# Fitting a nanobody to a strand and helix of an AsnC family regulator

A strand at a protein's surface poses an awkward chemical problem. Its backbone can accept a partner strand, but those hydrogen bonds largely replace ones already made with water, so the surrounding side chains must also fit. Here the target was an AsnC family transcriptional regulator from Roseobacteraceae, possibly a single domain of it, and the site combined a strand with a neighboring loop and helical surface. Every structure and binding outcome described here was computed, not measured.

Target sequence: MTTCVFIQIRCKPGTTYRVAEEIALKEIHSELHSTSGEYDLLMKLYVPSGEDVGKYINDRLLDIPEIERTLTTLTFKAF

Starting nanobody: QVKLQESGGGLVQPGGSLRLSCASSVPLSILNNLGWYRQAPGKQRELVAGIDSGGTKIYADSVKGRFTISRDDAKNTVFLQMNSLTTEDTAVYYCNAILIENGERLRYWGQGTQVTVSS

Modelled complex:
Amino acid sequence: MTTCVFIQIRCKPGTTYRVAEEIALKEIHSELHSTSGEYDLLMKLYVPSGEDVGKYINDRLLDIPEIERTLTTLTFKAF
Amino acid sequence: QVKLQESGGGLVQPGGSLRLSCASSVPLSILNNLGWYRQAPGKQRELVAGIDSGGTKIYADSVKGRFTISRDDAKNTVFLQMNSLTTEDTAVYYCNAILIENGERLRYWGQGTQVTVSS
């Protein structure tokens, strides 16, 4: 069983496409979109059951220093 | 706001050692991750070493066995011990902290300290 989460990502200015490319190479997301507003990317991914969600995400983003801020939204049920 | 101040950089010969320090304006215990990154001229900033709140350490392959990250919570200080240095280790080294609150992950940087390895 997995947990679906959405992560809004704010990147250092001018780096959004490079960050998106780095994330794509990790092959962890089901969707990745550029967005308007305070954040630059929206990522949808599934976290395997038994994992600490915060640690799972953090471990996989550590090597992308251009990510300045993320906001993780947990979900409970898909309709 | 988390503020980070690095020290300990300088000029060193190949094969030498250097110890970097990073002072934090907040207790290390509230930070989810602490680490060292480096940036050589013309290259992207890269992870060198990290340590989480539980004491688990990670290292880039290029430094594994030569560098050691540690923390002293009483002094609010993170260290990077660098041994067996080569010219490939020349870079500006940055201290980094990650604070996670209410689903929000915030990254903070120090100003950086120059490490130069040359004969």

Numbering is sequential along each chain, rather than by an antibody scheme. Residues belong to the nanobody unless marked as the target's.

In the starting model, CDR3 lay along the target strand, with G103, R105 and R107 pairing backbone to backbone with target T72, T70 and E68. Between them, E104 and L106 met target R69. Framework residues Y37, R45 and W109 rested against target P65, Q44 hydrogen-bonded to target R18, and D52 in CDR2 formed a salt bridge with target K55. A script chose the replacements, applying each set to the best design so far.

## Trial 1: I98L/N102D

I98L/N102D probably impaired binding, and the predicted loss was large. In CDR3, I98 had grazed target N58 and L62, and N102 had grazed target L71. The variant could not be placed reliably on the target, and such slight contacts did not explain why. The starting design was kept.

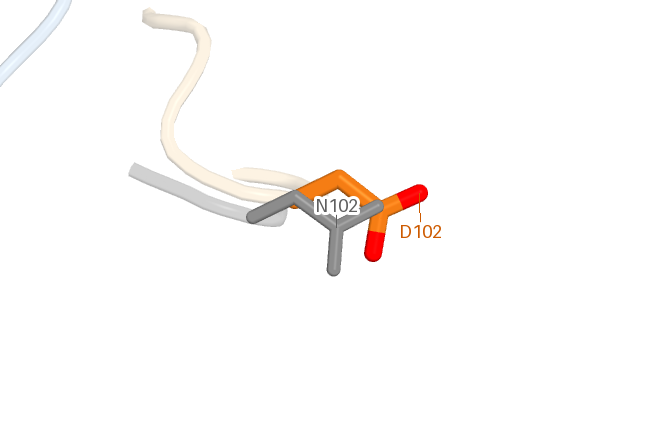
N102D is laid onto the earlier design's pose, with the old side chain gray and the new one orange; target residues, blue in these close-ups, are too distant to be drawn here. These views use one predicted model apiece and draw its polar contacts as dashes; only those that persist from model to model count as bonds in the text.

## Trial 2: G103L/R105Q

The G103L/R105Q variant seemed, by prediction, to bind about as strongly as the starting design. Both positions kept their backbone pairing, and L103 added packing against target T72 and L74. Q105 hydrogen-bonded to target T70 but lacked the arginine's bond to target N58, while R107 gained one to the backbone of target L62. Gains and losses may have cancelled, and neither replacement was retained.

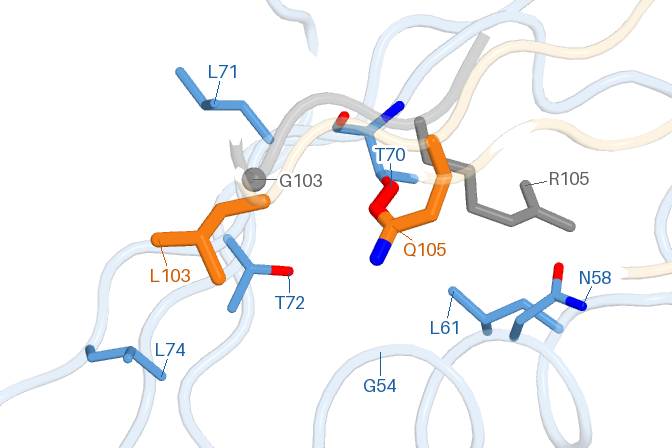
G103L/R105Q is shown with target residues including N58, T70, T72 and L74.

## Trial 3: E104Y/R105Y

For E104Y/R105Y, predicted affinity was lower than for the starting design. E104 had formed a salt bridge with target R69, and R105 had contacted target N58 and T70. With two tyrosines there, no dependable pose emerged. Losing the charge pair was one plausible cause, but either replacement could have been responsible, and both were dropped.

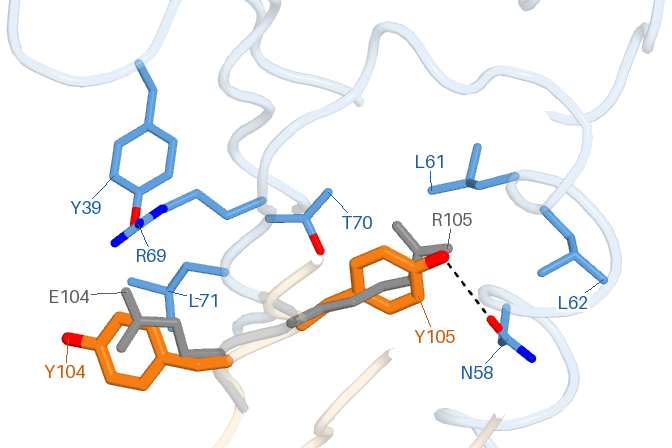
E104Y/R105Y is shown with target residues including N58, R69 and T70.

## Trial 4: L106I/R107E

The L106I/R107E variant was predicted to bind far worse, and was discarded. L106 had leaned on target R69, while R107 had hydrogen-bonded to the backbone of target I67. The new complex was too uncertain to interpret. Glutamate cannot donate side-chain hydrogen bonds to carbonyls as arginine does, and might also have been repelled by target E68.

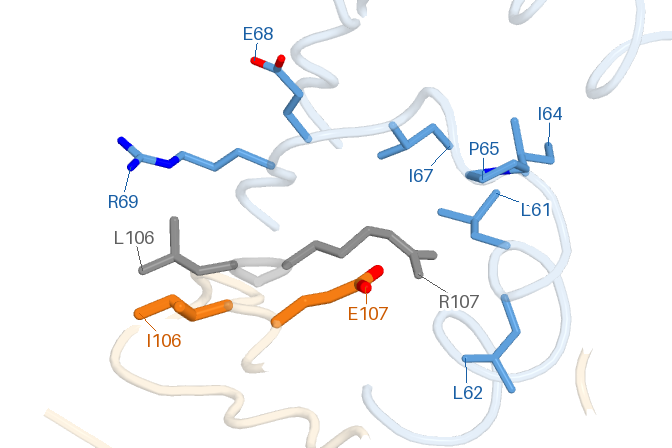
L106I/R107E is shown with target residues including I67, E68 and R69.

## Trial 5: N33L/R107W

In models of the complex, N33L/R107W bound far less favorably than the starting design, which stayed in place. N33 in CDR1 had only brushed target N58 and L62. The variant had no credible pose. Tryptophan may have been too bulky and rigid to reach the target backbone as R107 had, although N33L could also have contributed.

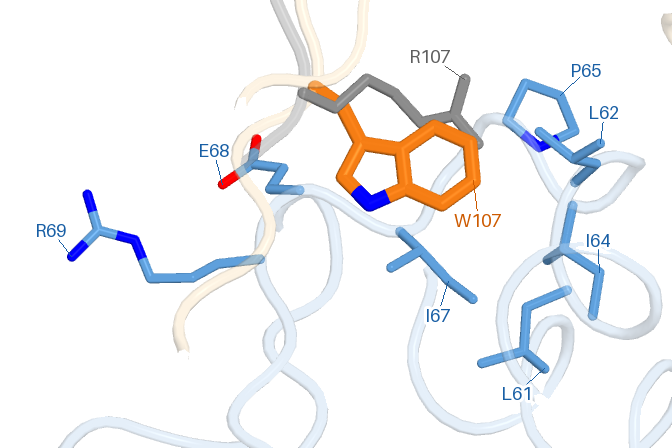
R107W is shown with target residues including L62, P65, I67 and E68.

## Trial 6: I58L/G103L

I58L/G103L probably improved binding, according to the models. Position 58 in CDR2 made only glancing contact with target L62, before and after. L103 kept the backbone bond to target T72 and packed against target T72 and L74, where glycine had offered no side chain. I98 also settled against target N58, and R107 reached the backbone of target L62.

Covering that nonpolar strand surface was the likeliest benefit, though the leucine was not tested alone. Both replacements were carried forward.

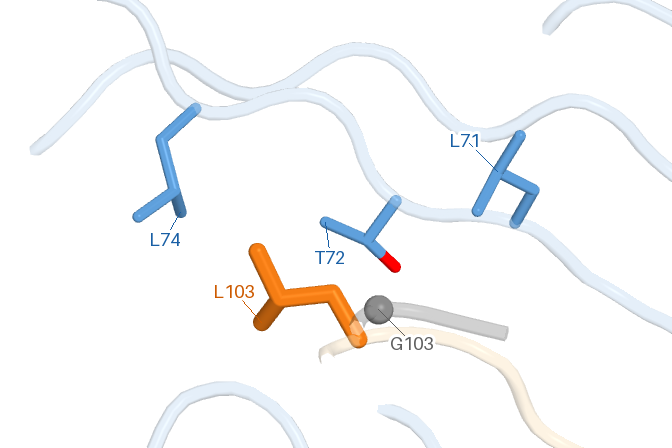
G103L is shown with target L71, T72 and L74.

## Trial 7: I98A/L106I

It appeared from the prediction that I98A/L106I bound less strongly than the best design so far. I98 had been packing against target N58, and L106 against target R69. No reliable arrangement was found for the variant. Alanine may have been too short to cover the target helix, but its effect could not be separated from that of L106I. Neither was kept.

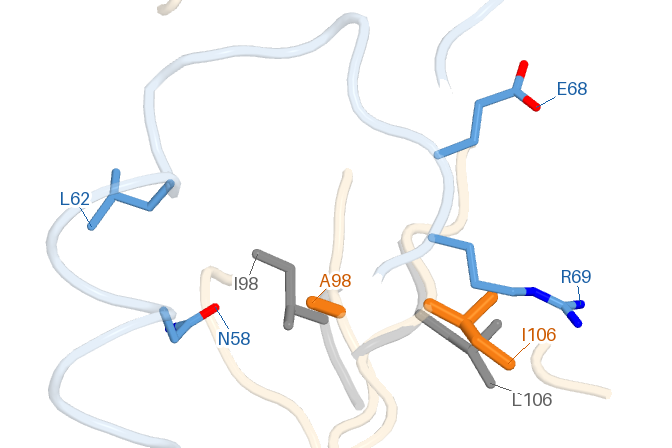
I98A/L106I is shown with target N58, L62, E68 and R69.

## Trial 8: I98V/I100L

Computed affinity for I98V/I100L was far below that of the best design so far. Both CDR3 isoleucines had rested on target N58, and the variant's placement was uncertain. These conservative replacements preserved hydrophobicity while changing length or branching, which suggested that shape mattered against this helix. Both isoleucines stayed.

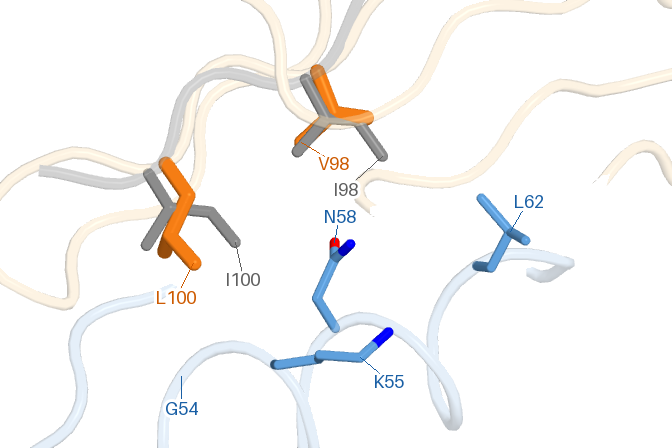
I98V/I100L is shown with target G54, K55, N58 and L62.

## Trial 9: I100D/L103G

The I100D/L103G variant was expected to bind much worse, and was set aside. It put a charge where I100 had packed against target N58, and removed the leucine covering target T72 and L74. No convincing pose remained. The cost of burying a carboxylate and the loss of nonpolar contact could both have contributed.

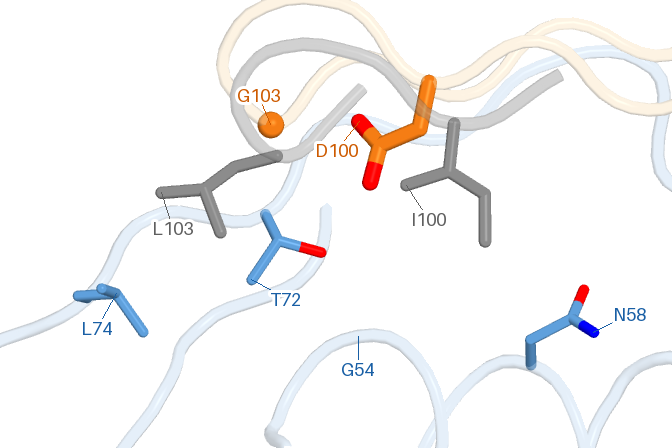
I100D/L103G is shown with target G54, N58, T72 and L74.

## Trial 10: L106F/R107Y

Modelled with the target, L106F/R107Y bound less favorably than the best design so far. L106 had contacted target R69, while R107 had packed on target P65 and donated hydrogen bonds to the backbone of target L62 and I67. The variant gave no trustworthy pose and was dropped. A tyrosine hydroxyl was presumably a poor substitute for guanidinium, though the phenylalanine complicated that reading.

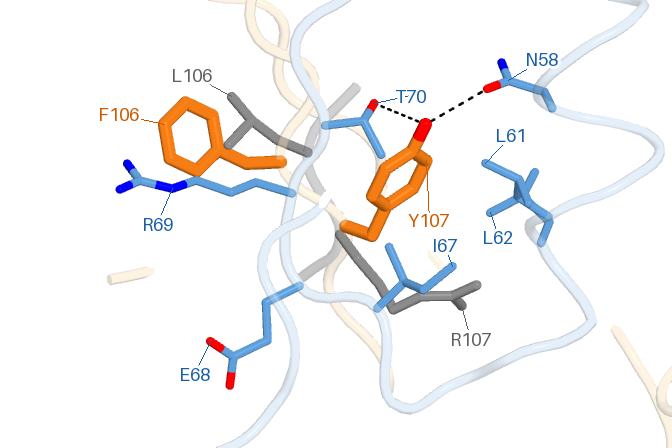
L106F/R107Y is shown with target residues including L62, I67, E68 and R69.

## Trial 11: L103G/L106F

L103G/L106F probably weakened binding, the calculations indicated. G103 still paired with target T72, and F106 still packed on target R69, but the leucine's contacts with target T72 and L74 vanished. I98 and I100 lost their packing on target N58, and R107 lost its bond to target L62. E104 gained a hydrogen bond to target Y39, apparently too little to compensate. The result fitted a useful role for L103, and the trial 6 design remained in place.

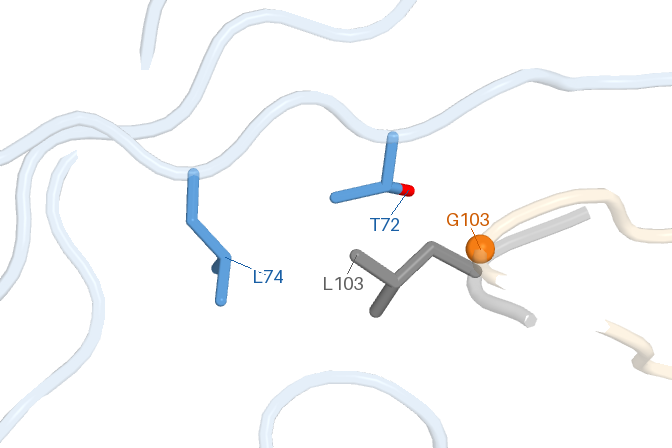
L103G is shown with target T72 and L74.

## Trial 12: R105W

In the predictions, R105W seemed to bind more strongly than the best design so far. Tryptophan preserved the backbone pairing with target T70 and both the hydrogen bond and packing with target N58, while adding packing against target I67, R69 and T70. Nearby, I98 shifted from target N58 to L62, I100 reached target G54, and R107 gained a bond to the backbone of target I64.

This single replacement earned the credit and was carried forward. The indole probably suited the gap between helix and strand because it combined a broad nonpolar face with a hydrogen-bond donor.

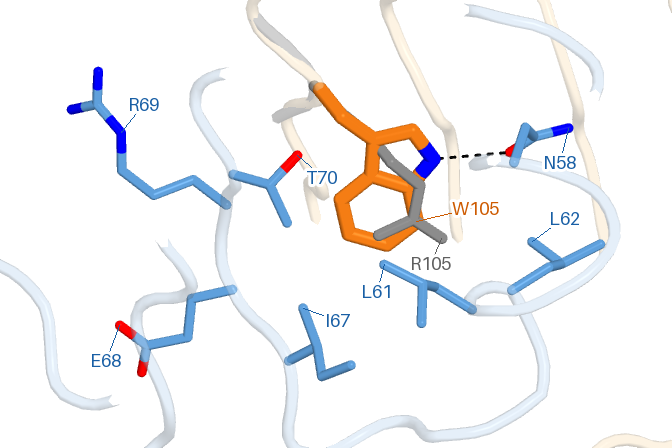
R105W is shown with target residues including N58, I67, R69 and T70.

## Trial 13: L31F/L106I

Predicted affinity for L31F/L106I was higher than for the best design so far, and both replacements were kept. Position 31 in CDR1 had no stable target contact with either side chain, and I106 packed on target R69 as leucine had. The contacts did not explain the gain. Since L106I had also appeared in trials 4 and 7, its effect may have depended on context, or those losses came from its partners.

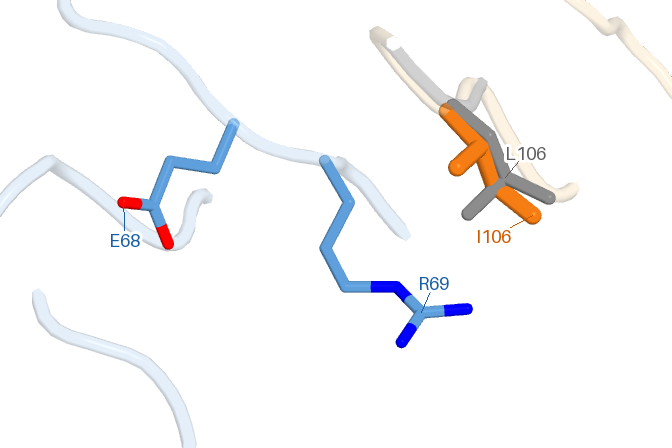
L106I is shown with target E68 and R69.

## Trial 14: K57L/L58K

The K57L/L58K variant was predicted to bind better, and became the best design so far. Neither CDR2 position touched the target consistently, before or after the exchange. The only contact change was that R45 ceased packing on target P65, which left the improvement unexplained.

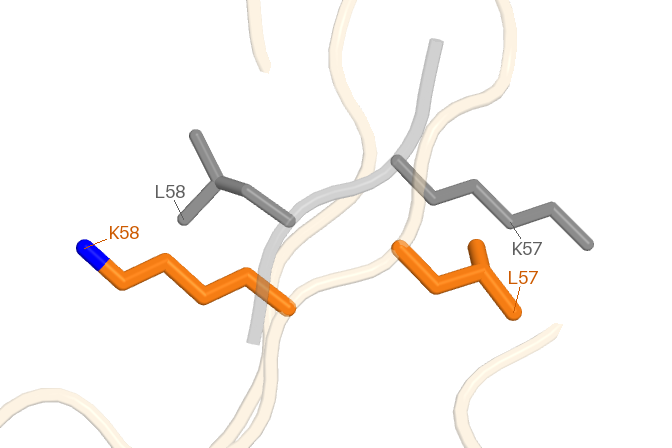
K57L/L58K is shown, with no target residue close enough to be drawn.

## Trial 15: R107I

In the computed complex, R107I bound far less favorably than the best design so far. Isoleucine kept the backbone pairing with target E68 and packed on target L62, but lost the hydrogen bonds to the backbone of target L62, I64 and I67 and the packing on target P65 and E68. N33 also lost contact with target N58 and L62, and I100 with target G54.

New contacts from Q44, R45 and E104 to target E22, P65 and Y39, respectively, did not make up for this. The single replacement supported what the earlier pairs had suggested: this loop's carbonyls probably needed arginine's reach and multiple donors. R107 was retained.

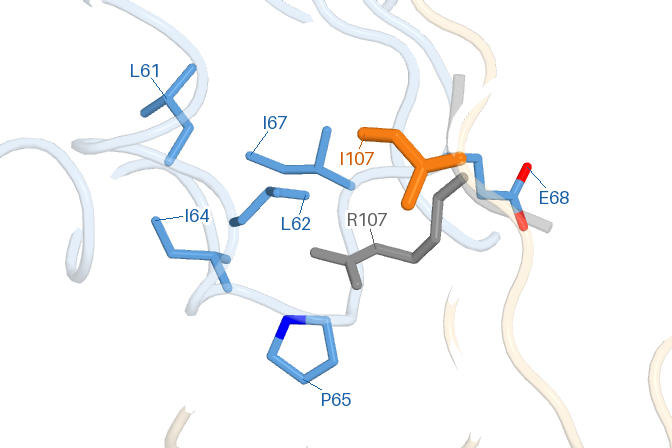
R107I is shown with target residues including L62, I64, P65, I67 and E68.

## Trial 16: E104D/I106L

E104D/I106L probably impaired binding, by a wide margin in the prediction. Both positions had engaged target R69, through a salt bridge and packing respectively, and the variant could not be positioned with confidence. Leucine at 106 had been tolerated earlier, so suspicion fell on aspartate's shorter reach, although this pair could not establish it. Neither replacement was kept.

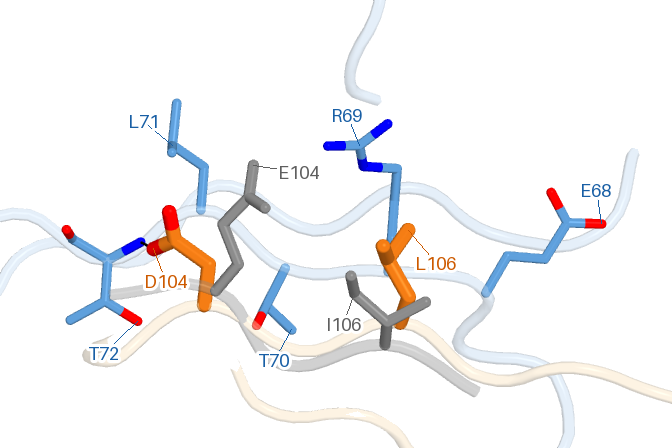
E104D/I106L is shown with target residues including E68, R69 and T70.

## Trial 17: W105T

The models suggested that W105T bound less strongly than the best design so far. Threonine maintained the backbone pairing and added a hydrogen bond to target T70, but gave up the bond to target N58 and all of the indole's packing. N33 also lost its packing on target L62. A small polar side chain apparently could not span helix and strand, and tryptophan stayed.

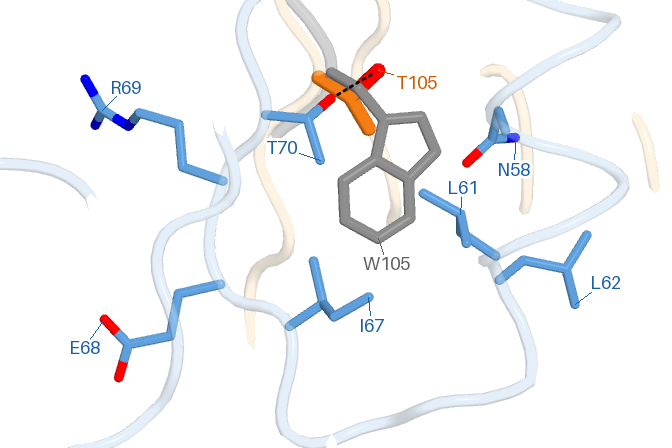
W105T is shown with target residues including N58, I67, R69 and T70.

## Trial 18: N33Y/I100T

For N33Y/I100T, computed affinity was much lower than for the best design so far. Y33 still packed on target L62 but lost the asparagine's hydrogen bond to target N58. T100 made its own bond to target N58, at the expense of packing on target G54 and N58. Moving the polar contact apparently did not repay the lost fit, though neither replacement was isolated. Both were discarded.

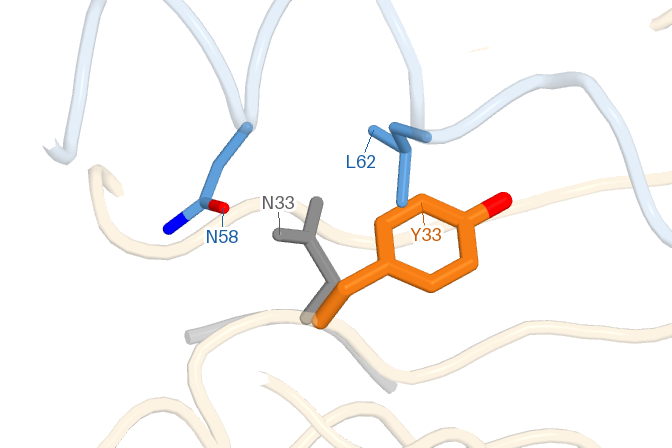
N33Y is shown with target N58 and L62.

## The final design and what the target favored

The best design overall came from trial 14 and carried L31F/K57L/I58K/G103L/R105W/L106I. It was predicted to bind far better than the starting nanobody, with a confidently modelled interface.

Final nanobody: QVKLQESGGGLVQPGGSLRLSCASSVPLSIFNNLGWYRQAPGKQRELVAGIDSGGTLKYADSVKGRFTISRDDAKNTVFLQMNSLTTEDTAVYYCNAILIENLEWIRYWGQGTQVTVSS

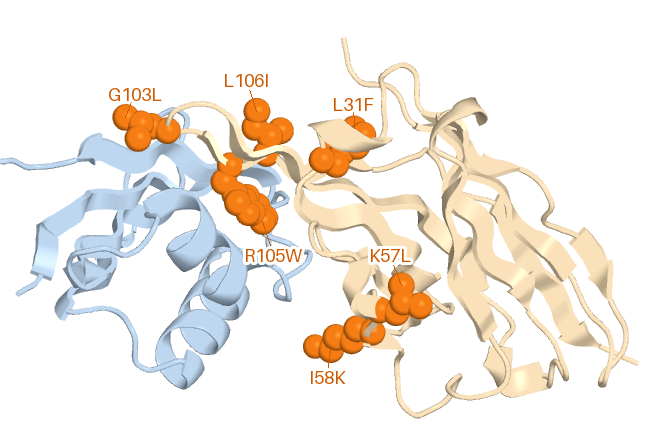
The whole final complex is shown with the target pale blue, the binder pale orange and side chains that differ from the start as orange spheres.

The predictions favored a CDR3 paired with the target strand through positions 103, 105 and 107. The clearest side-chain preferences were tryptophan at 105, spanning helix and strand while hydrogen-bonding to target N58, and arginine at 107, donating to the backbone of target L62, I64 and I67.

Paired replacements gave more tentative support to leucine at 103 over target T72 and L74, and to glutamate at 104 and an aliphatic residue at 106 beside target R69. Against the helix, the models favored isoleucines at 98 and 100 and a small hydrogen-bonding asparagine at 33. Framework Y37 and W109 covered target P65, and Q44 bonded to target R18, but these were never varied. The replacements at 31, 57 and 58 offered no clear contact rule.

The predictions argued against replacing R107 or shrinking W105 and, less directly, against returning 103 to glycine, shortening or neutralizing E104, or reshaping the isoleucines on the helix. Backbone pairing survived in several variants with weaker predicted binding, so the models favored designs that combined it with closely fitting side chains.